The target is a SEC-C domain-containing protein from an Anaerolineae bacterium, possibly a single domain of it.

Target sequence: MMKISPNAPCPCGRGLKYKKCCGALHRGQPAVTPEDLMRSRYSAYALKNVAYIMKTTHPLSPHYQANPAAWEAQLKIFCDTTRFEKLNVLSTQKGSTPDEGYVTYRATMFQGTRDISSTERSLFRRLQGRWLYVEGK

Its site combines helices, strands and loops. The target's I77 and F78 lie on a helix, Q111, R114 and I116 on a loop, and M38, Y42, Y45, F84, Y105 and M109 form a largely hydrophobic pocket.

The starting design, a 76-residue minibinder: SEEEREKYYEILVEAFDLLSKQYQKLGKDKGESDEEIVDMVAEKIKKKLKKENFEIPEEELRENLRNAILILKGGF

A model of the two together, with the target as the first chain:
């Protein structure tokens, strides 16, 4: 994980200090909403906090990898080769149950000079009281 | 050895870059499957490795490419 001052602006762009925003979730506080989880995962990518990315992925997600060492290695490569410039949360929607929710966002990202920015609608599900990332479109 | 480990990492980074470029070019509605993309990237990597006298087992390379695709398709 990259070193970040607790008083630095949170990478998620909410306008709060890291320690009072995504940093609290990275230290173990559970996400209250799908948006909070999504922002904390974005910040984890930006800070190369690979353990947090893996821990917050739903076990039934198509992105969940059975081999944690291989999964960790590929996440490190993605984080090392990607610059995370900006996150804009566009909307949130409730799912069909209280344990399901959606967050639509645009992430401005680059790999070298290549613009890989994307807009995605991410699905989150609550498992044993914790919000986890499932997939996006 | 440390040199082999560093070379292996460099190969994985190059493979990841090639995959990322392919997915950007193809877009969501292209006709090529993930395995077709794995085939194309694996072939390019194998040609480079031959020139550099470095080898990775074929199945290991392909497994790494499939895992990288899962990362590229993932989100926050």
């Amino acid at each position: 994980m990259m070193k970040i001052s607790p008083n630095a602006p949170c990478p998620c762009g909410r306008g709060l200090k890291y320690k009072k925003c995504c940093g609290a979730l990275h230290r173990g506080q559970p996400a209250v909403t799908p948006e909070d989880l999504m922002r904390s995962r974005y910040s984890a990518y930006a800070l190369k906090n690979v353990a947090y990315i893996m821990k917050t992925t739903h076990p039934l997600s198509p992105h969940y990898q059975a081999n944690p060492a291989a999964w960790e290695a590929q996440l490190k490569i993605f984080c090392d080769t990607t610059r995370f410039e900006k996150l804009n949360v566009l909307s949130t929607q409730k799912g069909s149950t209280p344990d399901e929710g959606y967050v639509t966002y645009r992430a401005t990202m680059f790999q070298g000079t290549r613009d890989i920015s994307s807009t995605e609608r991410s699905l989150f599900r609550r498992l044993q009281g914790r919000w986890l990332y499932v997939e996006g479109k | 050895s440390e040199e082999e480990r560093e070379k292996y990492y460099e190969i994985l980074v190059e493979a990841f870059d090639l995959l990322s470029k392919q997915y950007q070019k193809l877009g969501k509605d292209k006709g090529e499957s993930d395995e077709e993309i794995v085939d194309m990237v694996a072939e390019k990597i194998k040609k480079k490795l031959k020139k550099e006298n470095f080898e990775i087992p074929e199945e290991e390379l392909r497994e790494n490419l499939r895992n990288a695709i899962l990362i590229l398709k993932g989100g926050f």

All structures and outcomes here are computed, with the predicted interface as the basis for judgment, and none is measured. Each candidate makes replacements in the parent, the best binder so far.

## Candidate 1

Q: What does K28L+N67H+L70N+F76M do to the starting design?

A: Computed binding goes down sharply. In the parent, N67 and L70 lie against the target's Q65, and the terminal F76 fills the pocket. The candidate cannot be placed reliably on the target, so its contacts are unknown and no single replacement can be blamed.

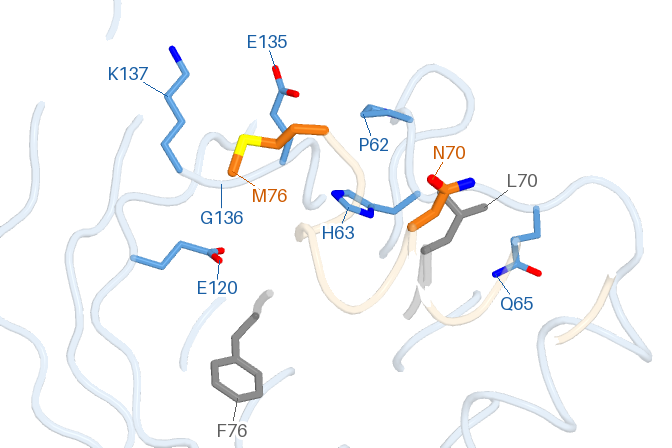
F76M and L70N, overlaid on the parent's pose near target P62, H63, Q65 and E120, with old side chains gray, new ones orange and target residues blue. Dashes in these pictures mark polar contacts in a single prediction; the text counts only contacts that most of the models share.

## Candidate 2

Q: How does L12N+F16Y+A68R fare?

A: It comes out behind in the prediction. Y16 and R68 hydrogen-bond to the target's Q74, but N12 and V13 lose hold of target I77, and L72 leaves target F78. The new polar bonds apparently do not repay the lost hydrophobic packing.

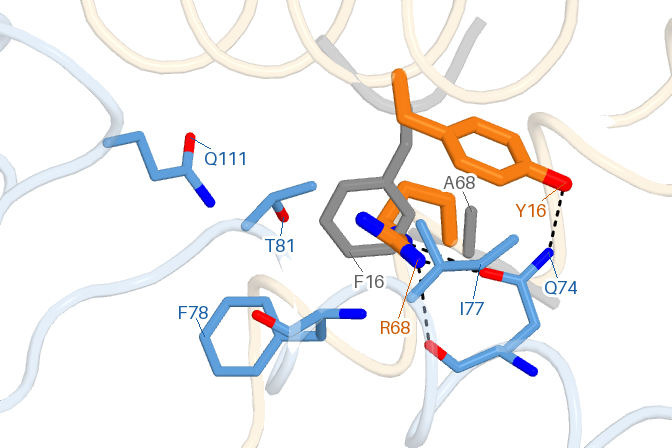
F16Y and A68R beside target Q74, I77 and F78.

## Candidate 3

Q: What about L72K alone, in helix 3?

A: The calculation disfavors it. Leucine rests against the target's F78, whereas lysine finds no lasting partner, and the binder's S20 also loses its hydrogen bond to target R114. A charged side chain is probably a poor cover for this nonpolar surface.

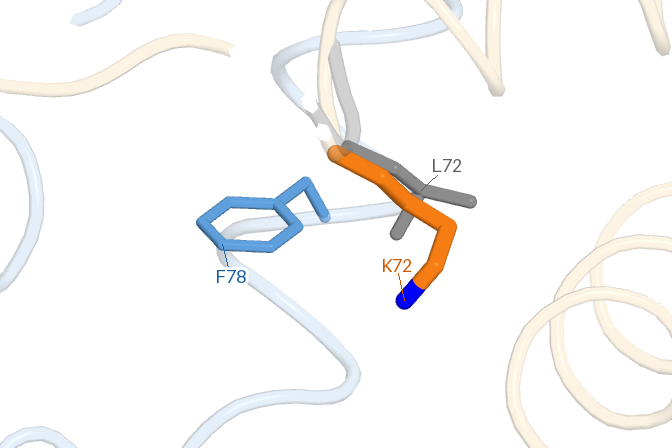
L72K near target F78.

## Candidate 4

Q: Does K48R, in helix 2, matter?

A: Computed binding goes up, and this becomes the parent. Neither lysine nor arginine keeps contact with the target. Elsewhere, the binder's Q24 trades a hydrogen bond with target R114 for packing against I116, but the contacts offer no clear explanation for the gain.

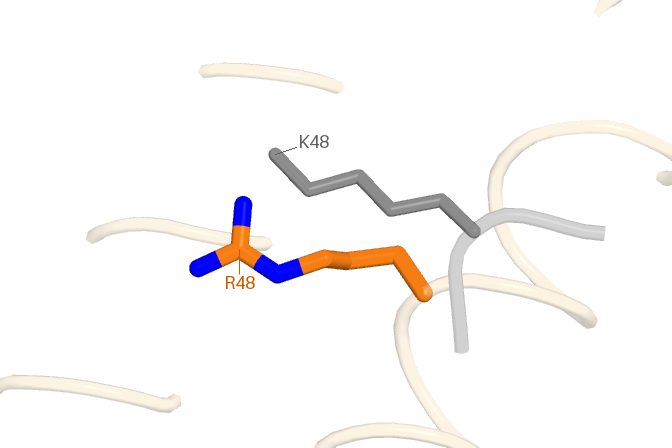
K48R, with no target residue near enough to show.

## Candidate 5

Q: What follows from N64F+I71M+G75N?

A: The candidate comes out ahead in the prediction, and all three replacements are carried forward. F64 keeps the backbone hydrogen bond to the target's Q74 and adds packing on Q74 and I77. M71 covers target Q74, L75 and F78, as isoleucine does. N75 supplies a side chain where glycine has none, packing against and hydrogen-bonding to target Y45. The added coverage plausibly helps, though the credit is shared.

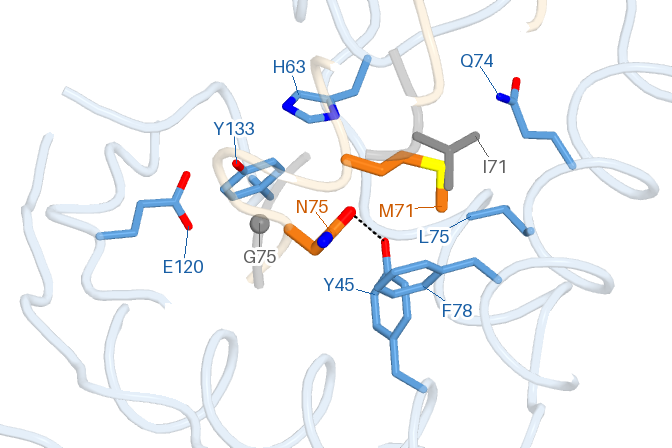
G75N and I71M among target Y45, Q74, L75 and F78.

## Candidate 6

Q: Where does K21R+K28L+F76V leave the design?

A: Far behind in the prediction. V76 still touches the pocket but, unlike phenylalanine, misses the target's F84 and M109. R21 brings positive charge close to target R114, while L28 makes no lasting contact. An underfilled pocket and charge repulsion could both contribute.

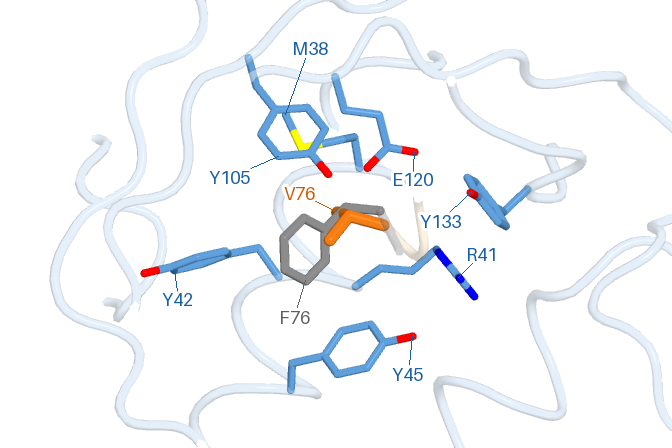
F76V with target M38, Y42, Y45 and Y105.

## Candidate 7

Q: What happens with Y9W+L70W+K73R?

A: The calculation strongly disfavors it. The binder's Y9 packs on target I77 and hydrogen-bonds to D80; W9 gives up both and leans on target K76. W70 shifts from target P62 to H63 and Y133, and R73 makes a backbone hydrogen bond to target S118. Losing tyrosine's paired ring and hydroxyl contacts may be part of the cost.

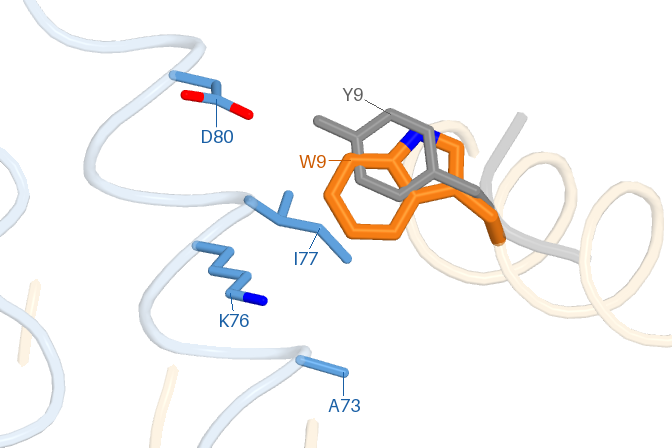
Y9W beside target K76, I77 and D80.

## Candidate 8

Q: How does Y8R+K21E+Q24M+E59D compare with the parent?

A: It is favored by the calculation and becomes the parent. M24 keeps glutamine's packing on the target's I116 but leaves R114, while the binder's L72 now reaches I116 and S20 packs on R114. E21 only grazes that arginine, though its negative charge may suit the neighborhood. Positions 8 and 59 have no stable target contact before or after. Which replacement matters most is unresolved.

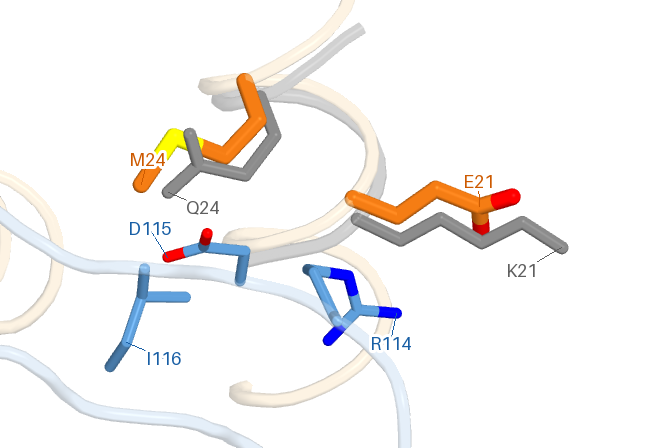
Q24M and K21E near target R114, D115 and I116.

## Candidate 9

Q: What is the effect of E21M+M24Y+N75L+F76D?

A: Computed binding drops steeply. D76 lies outside the pocket that F76 fills, and the binder's L75 moves from target Y45 to F78. Y24 packs on target R114 and I116, while M21 remains marginal. Burying a carboxylate among nonpolar groups is costly, which may explain the vacated pocket.

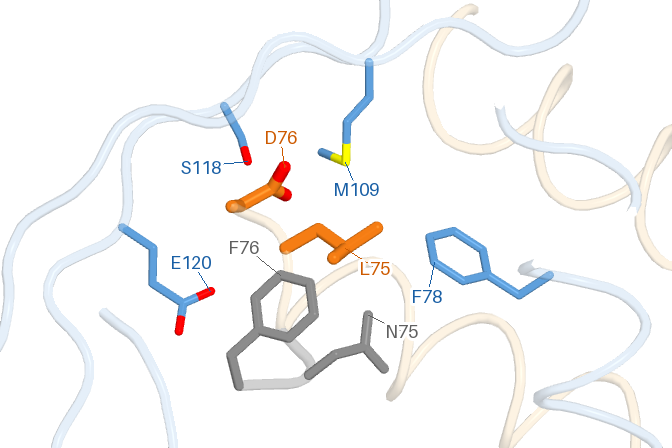
F76D and N75L near target F78, M109, S118 and E120, with the old binder overlaid on the new pose.

## Candidate 10

Q: What does F16M do by itself?

A: Computed binding is about unchanged, so the parent stays. Methionine packs against the target's I77 and F78 just as phenylalanine does. This position seems to need hydrophobic coverage more than a ring.

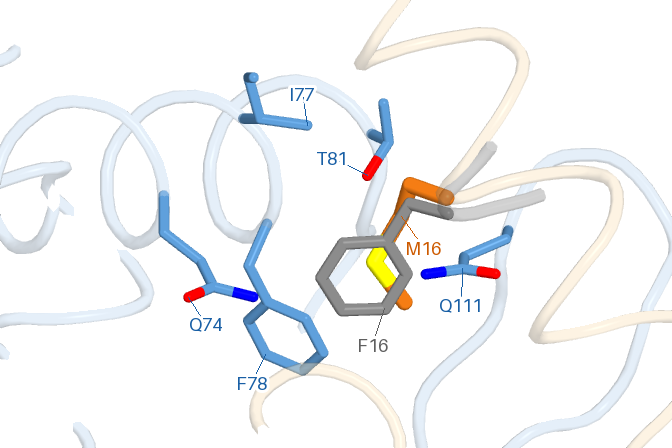
F16M beside target I77 and F78.

## Candidate 11

Q: How is L12V+S20R+E21D+L72F judged?

A: It falls far behind in the prediction. V12 still packs on the target's I77, and D21 stays peripheral. R20 keeps the hydrogen bond to target Q111 but moves its packing from R114 to I116, which both F72 and M24 leave. The binder's Y9 also loses its bond to target D80. The larger side chains may disturb the fit along the target loop.

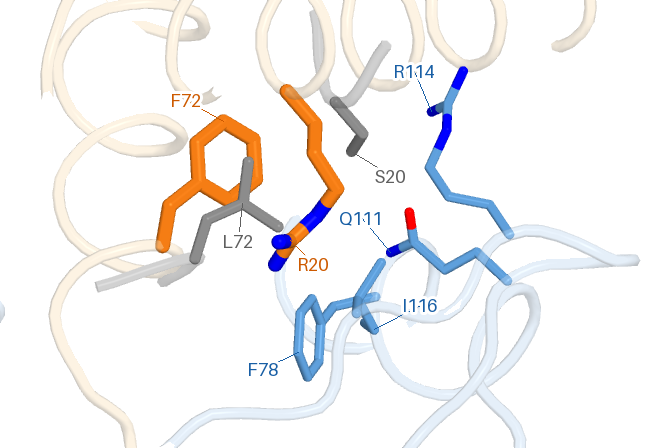
S20R and L72F with target F78, Q111, R114 and I116.

## Candidate 12

Q: What comes of K73P+N75M+F76H at the binder's tail?

A: It is heavily disfavored by the calculation. The tail rearranges: P73 makes a backbone hydrogen bond to the target's S118, M75 takes over part of the pocket, and H76 turns toward target H63 and Y133. Methionine misses target M38, A107 and M109, so it seems an incomplete substitute for the parent's F76.

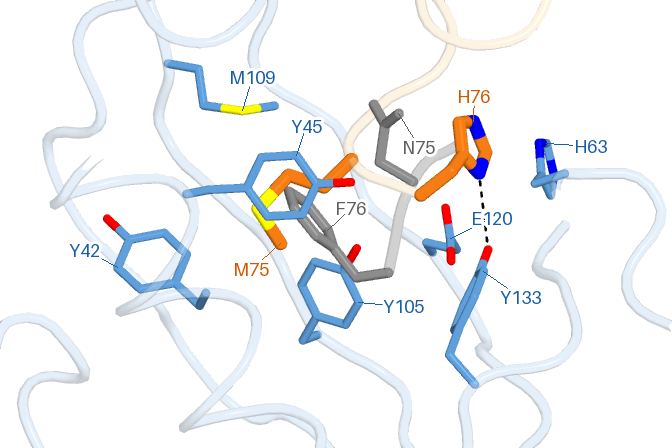
F76H and N75M near target Y42, Y45, H63, Y105 and Y133, with the old binder overlaid on the new pose.

## Candidate 13

Q: What about Y9F+F16W+M24L+F76I, all nonpolar replacements?

A: Computed binding goes down. F9 keeps the target's I77 but lacks the hydroxyl that bonds to D80. I76 sits in the pocket without reaching target F84, A107 or M109. W16 adds packing on target Q74 and L24 on R114, apparently too little to offset those losses.

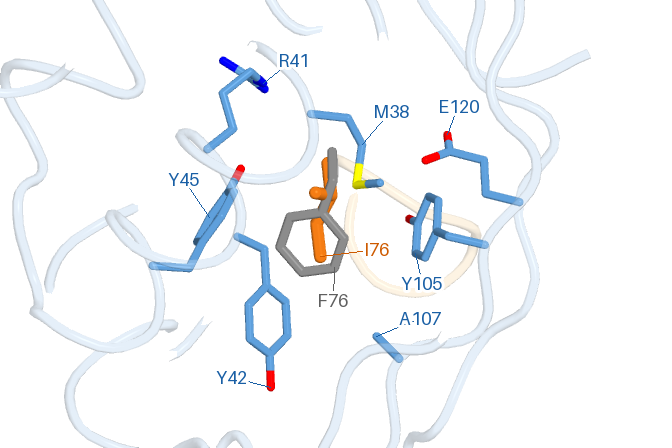
F76I among target M38, R41, Y42, Y45 and Y105.

## Candidate 14

Q: How does M24Y+N67A+N75L+F76L turn out?

A: The prediction puts it far behind. Y24 retains the target's I116, but A67 only brushes Q65. The binder's L75 packs on target Y45, F78 and M109, yet cannot make asparagine's side-chain hydrogen bond. L76 misses target F84, A107 and M109, suggesting again that a branched aliphatic side chain underfills the pocket.

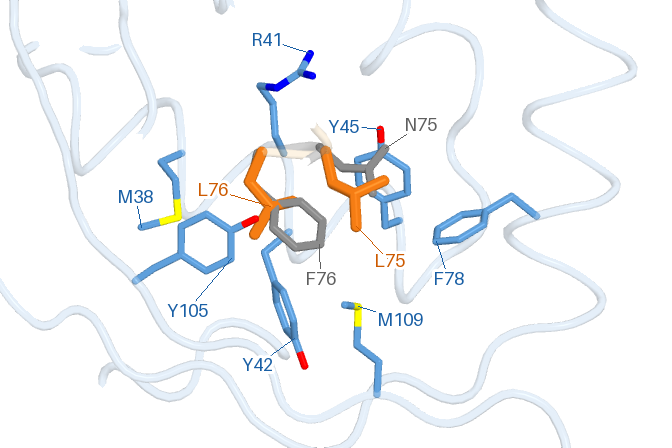
F76L and N75L with target M38, Y42, Y45, F78, Y105 and M109.

## Candidate 15

Q: What does V13A+D17S+S20K+K73R change?

A: Computed binding goes down by a large margin. S17 loses aspartate's salt bridge to the target's R114, and K20, though still bonded to target Q111, adds positive charge nearby. A13 scarcely reaches target I77, and R73 stays marginal. A poorer charge match with the target loop is a plausible cause.

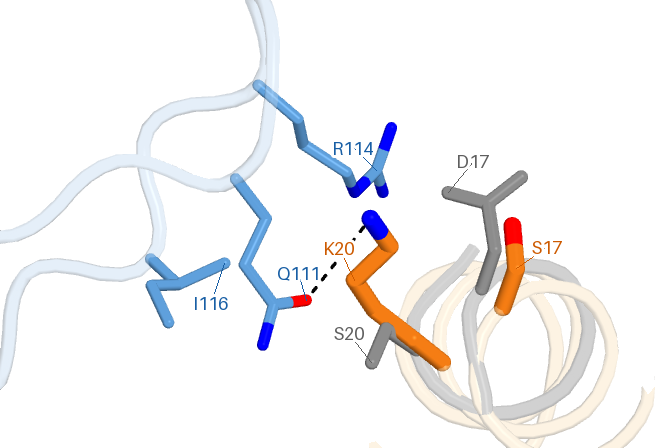
S20K and D17S near target Q111, R114 and I116.

## Candidate 16

Q: And F76Y alone?

A: The prediction puts it about level with the parent, which is retained. Tyrosine packs on the target's M38, Y42, Y45, Y105 and M109, though no longer on F84 or A107. Those last contacts thus seem dispensable when a six-membered ring still occupies the pocket.

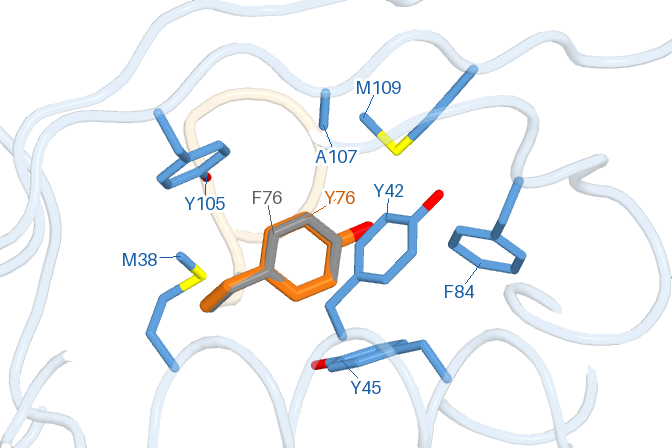
F76Y among target M38, Y42, Y45, F84, Y105, A107 and M109.

## Candidate 17

Q: Does M24L make a difference?

A: Computed binding hardly moves, and M24 stays. Methionine packs on the target's I116 and leucine on R114, so either contact with this loop appears to serve.

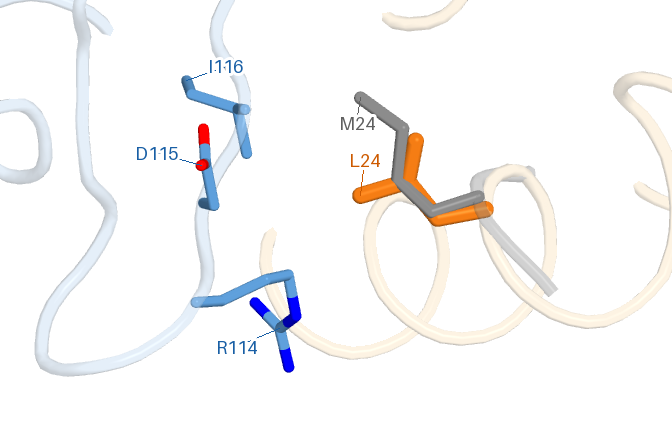
M24L beside target R114, D115 and I116.

## Candidate 18

Q: What does V13A do alone?

A: The calculation shows no real preference, and the parent stands. Alanine gives up most of valine's contact with the target's I77 at little apparent cost. The large loss in candidate 15 therefore probably involves its other replacements.

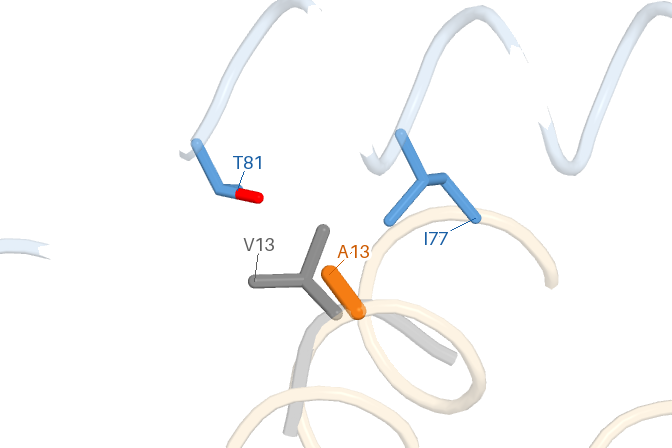
V13A near target I77 and T81.

## The overall best

Candidate 8 is the best design, carrying Y8R+K21E+Q24M+K48R+E59D+N64F+I71M+G75N. Its computed binding is far above that of the start, and its interface is predicted with confidence.

Final sequence: SEEEREKRYEILVEAFDLLSEQYMKLGKDKGESDEEIVDMVAEKIKKRLKKENFEIPEDELREFLRNAILMLKGNF

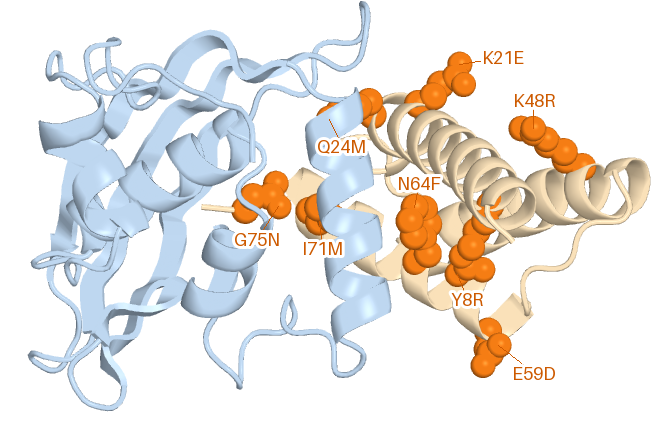
The final complex, with the target pale blue, the binder pale orange and side chains that differ from the start as orange spheres.

## What this target wants

The predictions favor phenylalanine or tyrosine at binder position 76, in the pocket lined by target M38, Y42, Y45, Y105 and M109. Every candidate with another residue there falls behind, though each also carries other replacements. Next door, the binder's N75 packs against and hydrogen-bonds to target Y45.

Over the target's I77 and F78, they favor hydrophobic coverage from binder positions 12, 16, 64 and 71, with Y9 also bonding to target D80. Position 16 accepts methionine, and position 13 accepts alanine. At the target's loop, the favored arrangement is binder D17 paired with R114, a small S20 bonded to Q111, methionine or leucine at 24, and leucine at 72. The binder's R48 is also favored, for reasons the contacts leave open.

The clearest thing to avoid is lysine at binder position 72. On the weaker evidence of combined replacements, the predictions also disfavor added positive charge near target R114, loss of the binder's Y9 hydroxyl, and aliphatic, acidic or histidine side chains at binder position 76.